Binder design against a nickel insertion protein

The target is a nickel insertion protein from Cyanophyceae, the cyanobacteria, and the sequence used here may represent a single domain of it.

Target sequence: MLKIVSQPYAVQSPQQLEVVAVLETQVDDLSPQVVAYVMEQLLHHGALDVFTQAVGMKKSRTGLLLTAICPSDRAQICEQVLFRETTTLGIRHRLQERTILPREIRWVDTEYGRARVKITQRSDIYTVHPEYEDCAQLARQHQVPLLQIQRAVQSAGEGLIAI

Starting design, an 87-residue minibinder: GEEEIIERFESLVEKFKEALGDPEFGELMDRILKRVKEDEENFWFIARNLVRLFIYAIYHMGVNKEEVRKEFEEFKAFYEEEEAKAQ

The two are predicted to dock like this:
Amino acid sequence: MLKIVSQPYAVQSPQQLEVVAVLETQVDDLSPQVVAYVMEQLLHHGALDVFTQAVGMKKSRTGLLLTAICPSDRAQICEQVLFRETTTLGIRHRLQERTILPREIRWVDTEYGRARVKITQRSDIYTVHPEYEDCAQLARQHQVPLLQIQRAVQSAGEGLIAI
Amino acid sequence: GEEEIIERFESLVEKFKEALGDPEFGELMDRILKRVKEDEENFWFIARNLVRLFIYAIYHMGVNKEEVRKEFEEFKAFYEEEEAKAQ
Repeated sequence: MLKIVSQPYAVQSPQQLEVVAVLETQVDDLSPQVVAYVMEQLLHHGALDVFTQAVGMKKSRTGLLLTAICPSDRAQICEQVLFRETTTLGIRHRLQERTILPREIRWVDTEYGRARVKITQRSDIYTVHPEYEDCAQLARQHQVPLLQIQRAVQSAGEGLIAI
Repeated sequence: GEEEIIERFESLVEKFKEALGDPEFGELMDRILKRVKEDEENFWFIARNLVRLFIYAIYHMGVNKEEVRKEFEEFKAFYEEEEAKAQ
């Protein structure tokens, strides 16, 4: 018997399966500067994303839930960073599957220099996303607004996928 | 090629499952392997996840049977050569 379901469950363009490790810990005694340093160190060692959330803790204290998402083969090094750079006594971890859109990273040339773009395929549509850090570097180097650099990089990237 | 990589993945998955005895991790590896076999267009992207799970098992879950580690390291070298040729 066919169940009536809205068509968002129909077969779509190929999607990529990725498995990540999610590391979580709570801290309540670190300065904002230390937290920022820890997040930077996690990204340096291969974390894909790092973020904090304010949480209520025992005895009415407010703490931070620090979360790092990393490739599964980076879980050990990211865990070592957390034990070394925070006061945590324990880190929760799990493996998590996620679906991401196909993407590639390409270099493009602009009047301001070279920068990377991410090209993401959404069904039969490609979208271009300038890499922030590359664009920020060019903006500082040329003393022009970041948005101006991003537009140039975006335009060059769209030229790579033109019909 | 990809057929040989799939065959070696099948062998390694079974050896890691036996070494770990962890049903949830074993099922995860099985799901990823199934996707590797089904998704020709995204073969290399999905395949690297399985390689990364083997690494996770060795270094984070404590797989310590020497024969499994040696077979994986030999496979990893082969995998990297094949991936480079495909790129």

The site on the target spans strand residues Q16 to V19, A21, H93 to L95, E97 and I100, together with loop residue P71 and a helical face made of S72, D73, A75, Q76 and E79. The binder meets it with helix 2, helix 3 and the loop between them. All structures and binding outcomes here are computed, not measured. Each trial makes substitutions in the current lead, the best design up to that point, and is compared with it.

Trial 1. F45→N/R52→K changes helix 3 of the starting design. Binder F45 lies against target Q16, L17, E18 and I100, while binder R52 touches target P71, makes a backbone hydrogen bond to S72 and forms a salt bridge with D73. By the model's reckoning, the variant is a weaker binder than the current lead. It has no reliable bound pose, and this trial alone cannot tell the two substitutions apart.

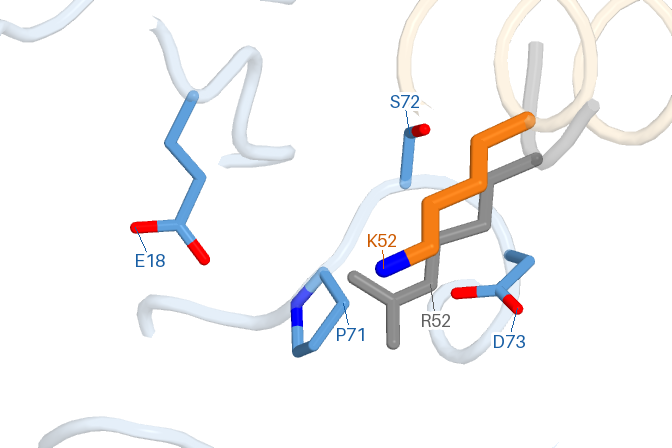
Binder R52→K near target E18, P71, S72 and D73, with the old side chain gray, the new one orange and target residues blue. Each close-up shows one of several predicted models, with close polar atoms joined by dashes; a bond that most other predictions lack is treated as absent in the text.

Trial 2. D39→M/N42→Y alters the binder's loop, where D39 grazes target Q15 and N42 hydrogen-bonds to target Q16. As I read the prediction, the pair is a large loss for binding. The model cannot place this variant with confidence. Bulkier, more hydrophobic side chains may fit poorly beside these glutamines, though either substitution could be responsible.

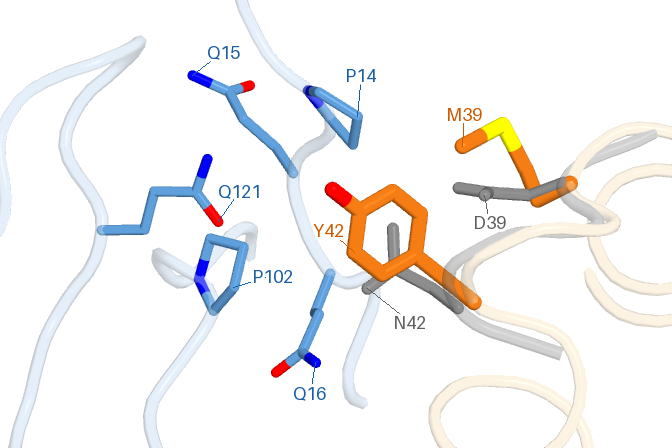
Binder D39→M/N42→Y, laid onto the earlier design's pose, near target P14, Q15, Q16, P102 and Q121.

Trial 3. I32→V shortens a binder side chain in helix 2 that rests on target L17 and V19. Following I32→V, the binder is expected to hold the target more tightly, and the variant becomes the current lead. V32 keeps only the L17 contact, but binder I46 now reaches L17 as well. Removing a methyl group may let the two helices settle more comfortably around that leucine.

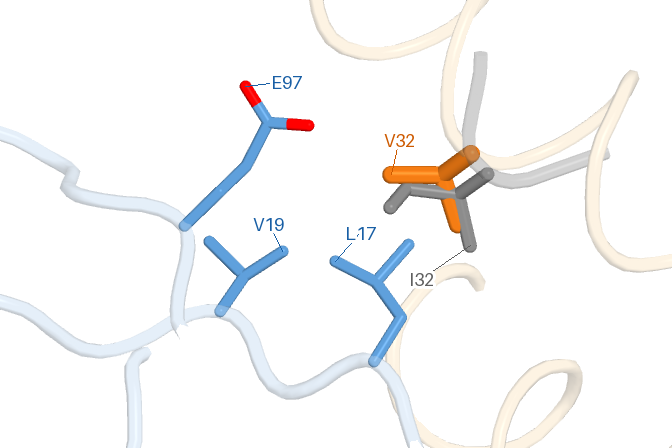
Binder I32→V beside target L17, V19 and E97.

Trial 4. E41→A/F45→L replaces a binder loop residue that skims target P14, along with the ring that covers target Q16, L17, E18 and I100. With both in place, predicted binding falls sharply. A41 makes no lasting contact, and L45 retains only Q16. Leucine is hydrophobic but apparently cannot span the same patch, which makes it the likelier cause, although E41→A is not tested separately.

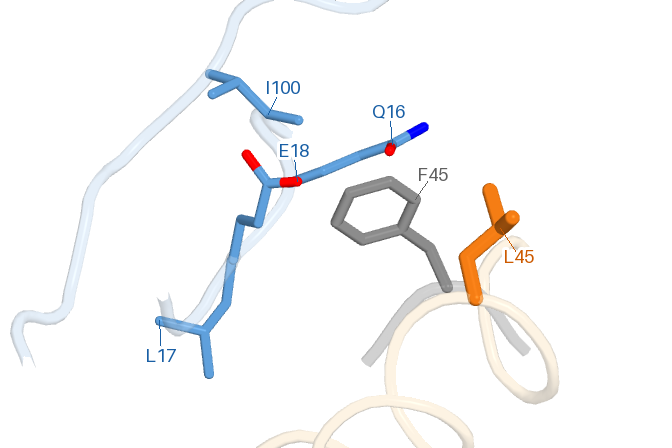
Binder F45→L beside target Q16, L17, E18 and I100.

Trial 5. I46→V trims a residue in the binder's helix 3 that touches target L17. In the model, the variant looks like neither a better nor a worse binder than the current lead, so I46 stays. V46 still meets L17, suggesting that the extra methyl group adds little. Elsewhere, binder Y59 gains contact with target Q76 and binder L28 loses target V19.

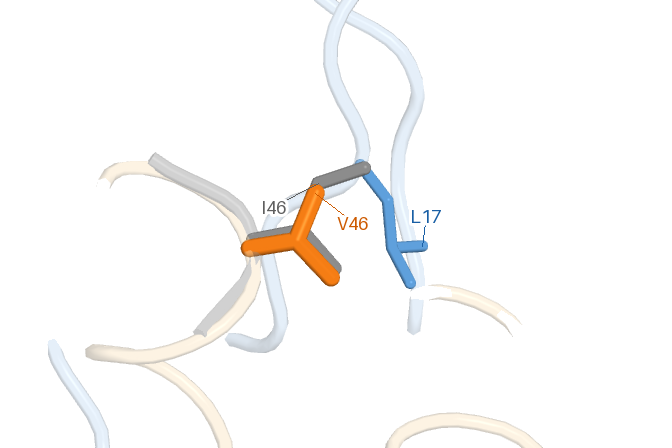
Binder I46→V beside target L17.

Trial 6. F45→N, now on its own, puts a small amide in place of the binder's ring over target Q16, L17, E18 and I100. Due to F45→N, the modelled interaction is undermined. N45 reaches only Q16, and binder N42 no longer nestles against that glutamine. The lost coverage probably explains the result, and it could also account for trial 1.

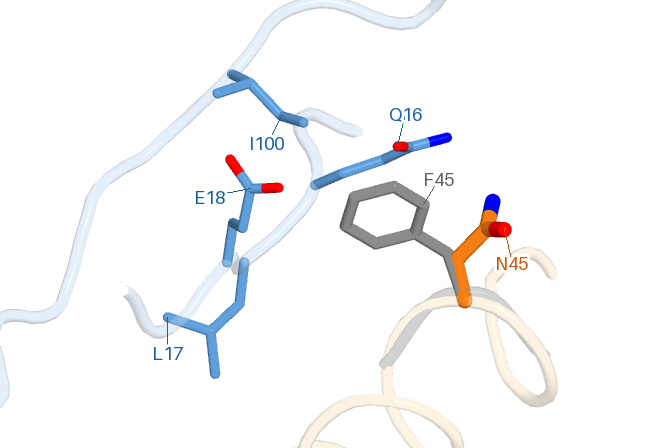
Binder F45→N beside target Q16, L17, E18 and I100.

Trial 7. N49→W changes a residue in the binder's helix 3 that hydrogen-bonds to the backbone of target L17 and V19 and leans on E18. By the model's reckoning, this variant is a far weaker binder than the current lead. No dependable pose emerges. An asparagine amide can both donate and accept hydrogen bonds along a strand edge, whereas tryptophan cannot reproduce that pairing and is probably too large for the space.

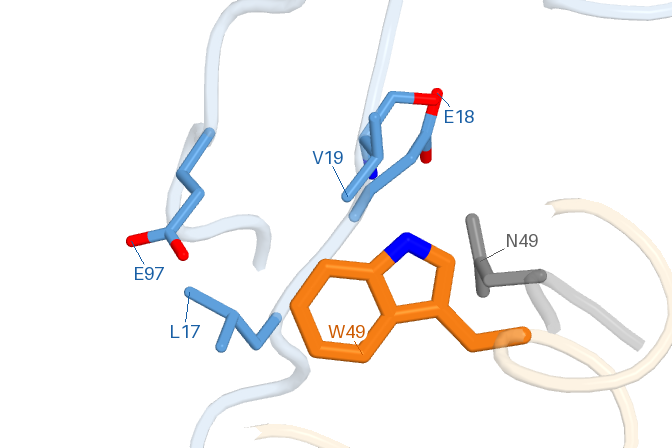
Binder N49→W beside target L17, E18, V19 and E97.

Trial 8. N42→S/I46→N alters the binder's loop and helix 3. N42 hydrogen-bonds to the backbone of target Q15 and to Q16, against which it also rests, while I46 touches target L17. The way I read the prediction, the pair is a gain for binding, and both join V32 in the current lead. S42 and N46 only brush Q16 and L17, respectively. Binder V32 loses target L17, and binder N49 loses its L17 backbone bond and its E18 contact. In return, binder R35 gains a salt bridge with target E97, and binder Y59 meets target Q76. The salt bridge may help, but these contacts do not clearly explain the gain, and neither substitution can be credited alone.

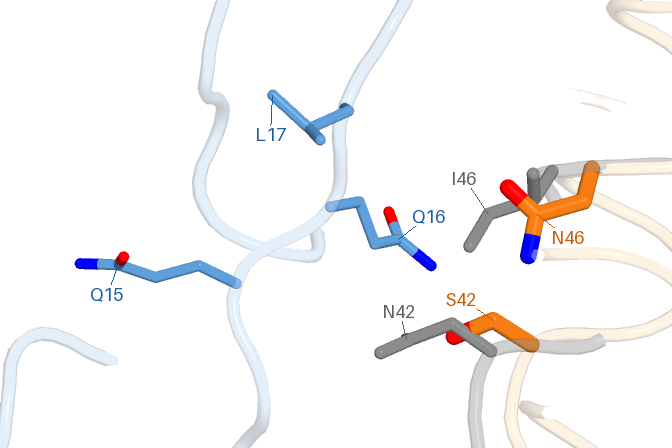
Binder N42→S/I46→N beside target Q15, Q16 and L17.

Trial 9. F45→R brings a long, positively charged side chain to the binder position that covers target Q16, L17, E18 and I100. Following F45→R, the binder is predicted to hold the target much less tightly. R45 touches and hydrogen-bonds to Q16 but forms no salt bridge with E18, and the backbone bond made by binder N49 moves from target V19 to L17. A polar contact seems a poor exchange for the ring's broad packing.

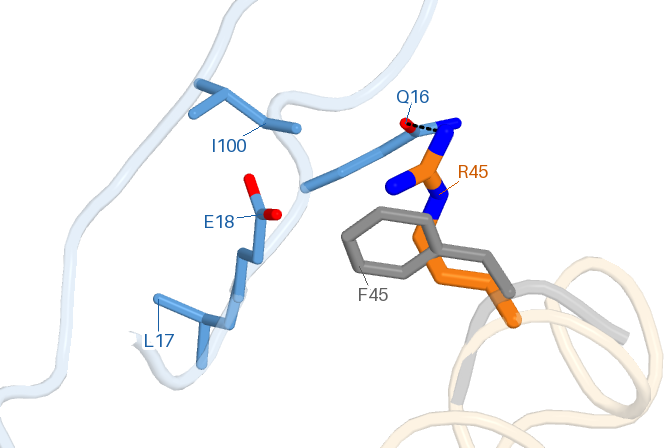
Binder F45→R beside target Q16, L17, E18 and I100.

Trial 10. F45→A reduces the same binder side chain, spread across target Q16 to E18 and I100, to a methyl group. With F45→A in place, computed binding falls steeply. A45 has no persistent target contact. Binder N49 regains its bond to the target L17 backbone, but binder R35 loses its salt bridge with target E97. Leucine, asparagine, arginine and alanine all give up L17, E18 and I100, which suggests that the ring's size and flat shape matter.

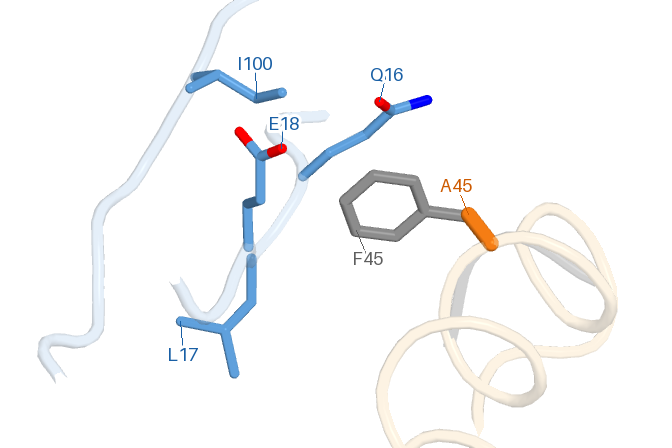
Binder F45→A beside target Q16, L17, E18 and I100.

Trial 11. H60→M lies farther along the binder's helix 3, where histidine contacts target A75 and H93. In the model, the variant looks like a better binder than the current lead, and it takes over that role. M60 keeps both contacts and adds target Q76 and E79. Its flexible, nonpolar side chain probably follows the carbon portions of those residues more closely than a rigid imidazole can.

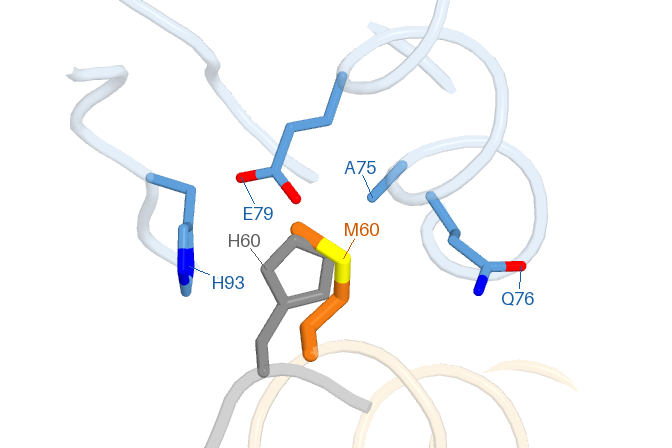
Binder H60→M beside target A75, Q76, E79 and H93.

Trial 12. R35→D reverses a charge in the binder's helix 2, where arginine lies on target L17 and pairs with E97. Due to R35→D, the predicted interaction is severely undermined. The model finds no trustworthy pose. Aspartate would remove the salt bridge, probably fall short of L17 and bring negative charge toward E97, all plausible reasons for the loss.

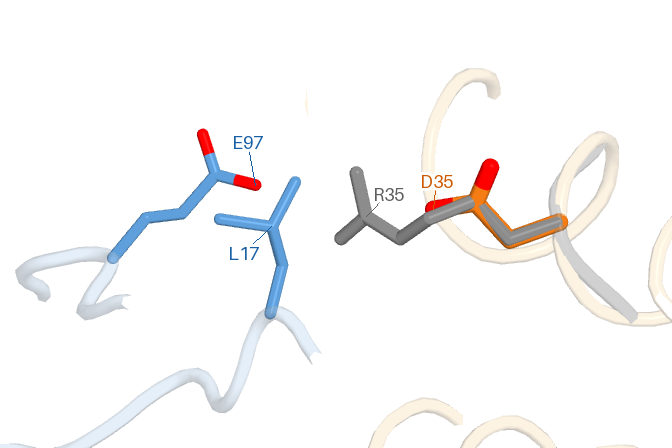
Binder R35→D, laid onto the earlier design's pose, near target L17 and E97.

Trial 13. R52→K, this time alone, changes the binder arginine that touches target P71, makes a backbone bond to S72 and forms a salt bridge with D73. As I see the prediction, it is essentially a non-event for binding, and the current lead keeps R52. K52 still rests against D73 but loses the other interactions, so the contacts do not explain the level outcome. Keeping a positive charge nearby may be enough. This also points to F45→N as the main liability in trial 1, albeit in an earlier background.

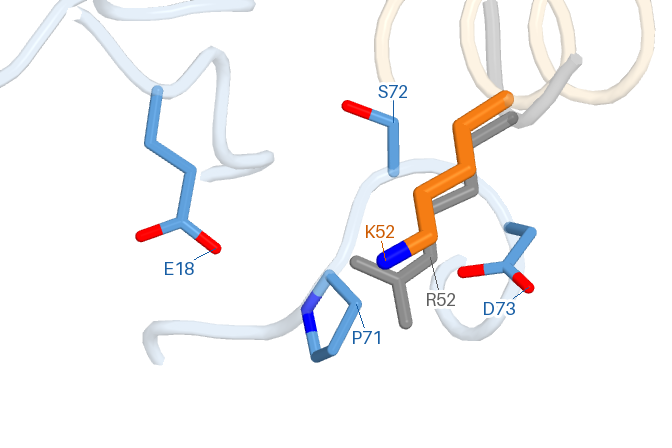
Binder R52→K beside target E18, P71, S72 and D73.

Trial 14. R52→K/I55→E combines that lysine with a second change in the binder's helix 3, where I55 also lies against target D73. Following these substitutions, the binder is expected to hold the target less tightly. Both new residues touch D73, but E55 places its negative charge close to the aspartate's. Since R52→K alone is roughly neutral in the same design, I55→E is the likely cause, presumably through repulsion.

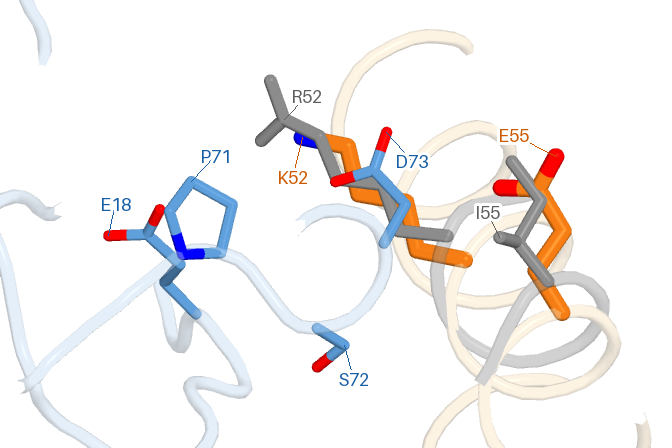
Binder R52→K/I55→E beside target E18, P71, S72 and D73.

Trial 15. I55→V shortens the binder isoleucine that sits against target D73. With I55→V in place, modelled binding stays about level, and the current lead is unchanged. V55 maintains the D73 contact. Taken with trial 14, this suggests that charge matters more here than a small difference in size.

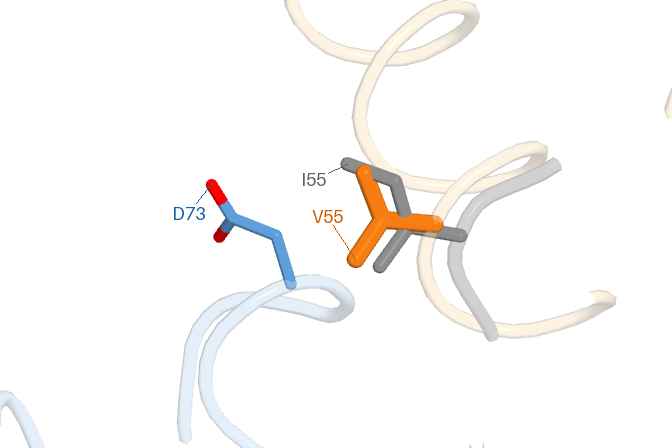
Binder I55→V beside target D73.

The best design overall carries I32→V/N42→S/I46→N/H60→M. It is predicted to bind far better than the start, and its interface is modelled with confidence.

Final sequence: GEEEIIERFESLVEKFKEALGDPEFGELMDRVLKRVKEDEESFWFNARNLVRLFIYAIYMMGVNKEEVRKEFEEFKAFYEEEEAKAQ

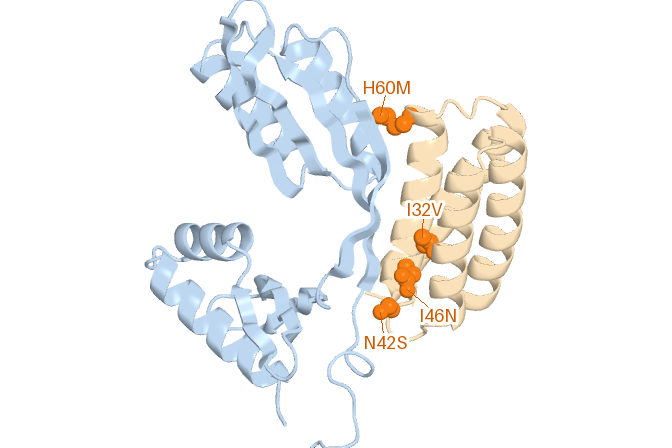
The final complex, with the target pale blue, the binder pale orange and the side chains that differ from the start as orange spheres.

Along the target's Q16 to V19 strand, the predictions favor a broad aromatic side chain at binder position 45, where phenylalanine outperforms every replacement tried, and a small amide at 49 to bond with the V19 backbone. Nearby, they prefer valine to isoleucine at binder position 32 and favor S42 and N46 as a pair, with S42 hydrogen-bonding to target Q16 in the final model. They also favor a long, nonpolar methionine at binder position 60, between the target's helix and its H93.

Around the target's acidic residues, the predictions favor binder R35 facing E97. Beside target D73, they accept arginine or lysine at binder position 52 and isoleucine or valine at 55. In the final model, binder F25, L28, L53 and Y56 also surround target L95, binder R31 pairs with target E97, and binder Y59 rests on target Q76, though no trial varies these positions. The predictions argue against acidic side chains at binder positions 35 and 55, tryptophan at 49, the combination of M39 and Y42 in the loop, and giving up the ring at 45.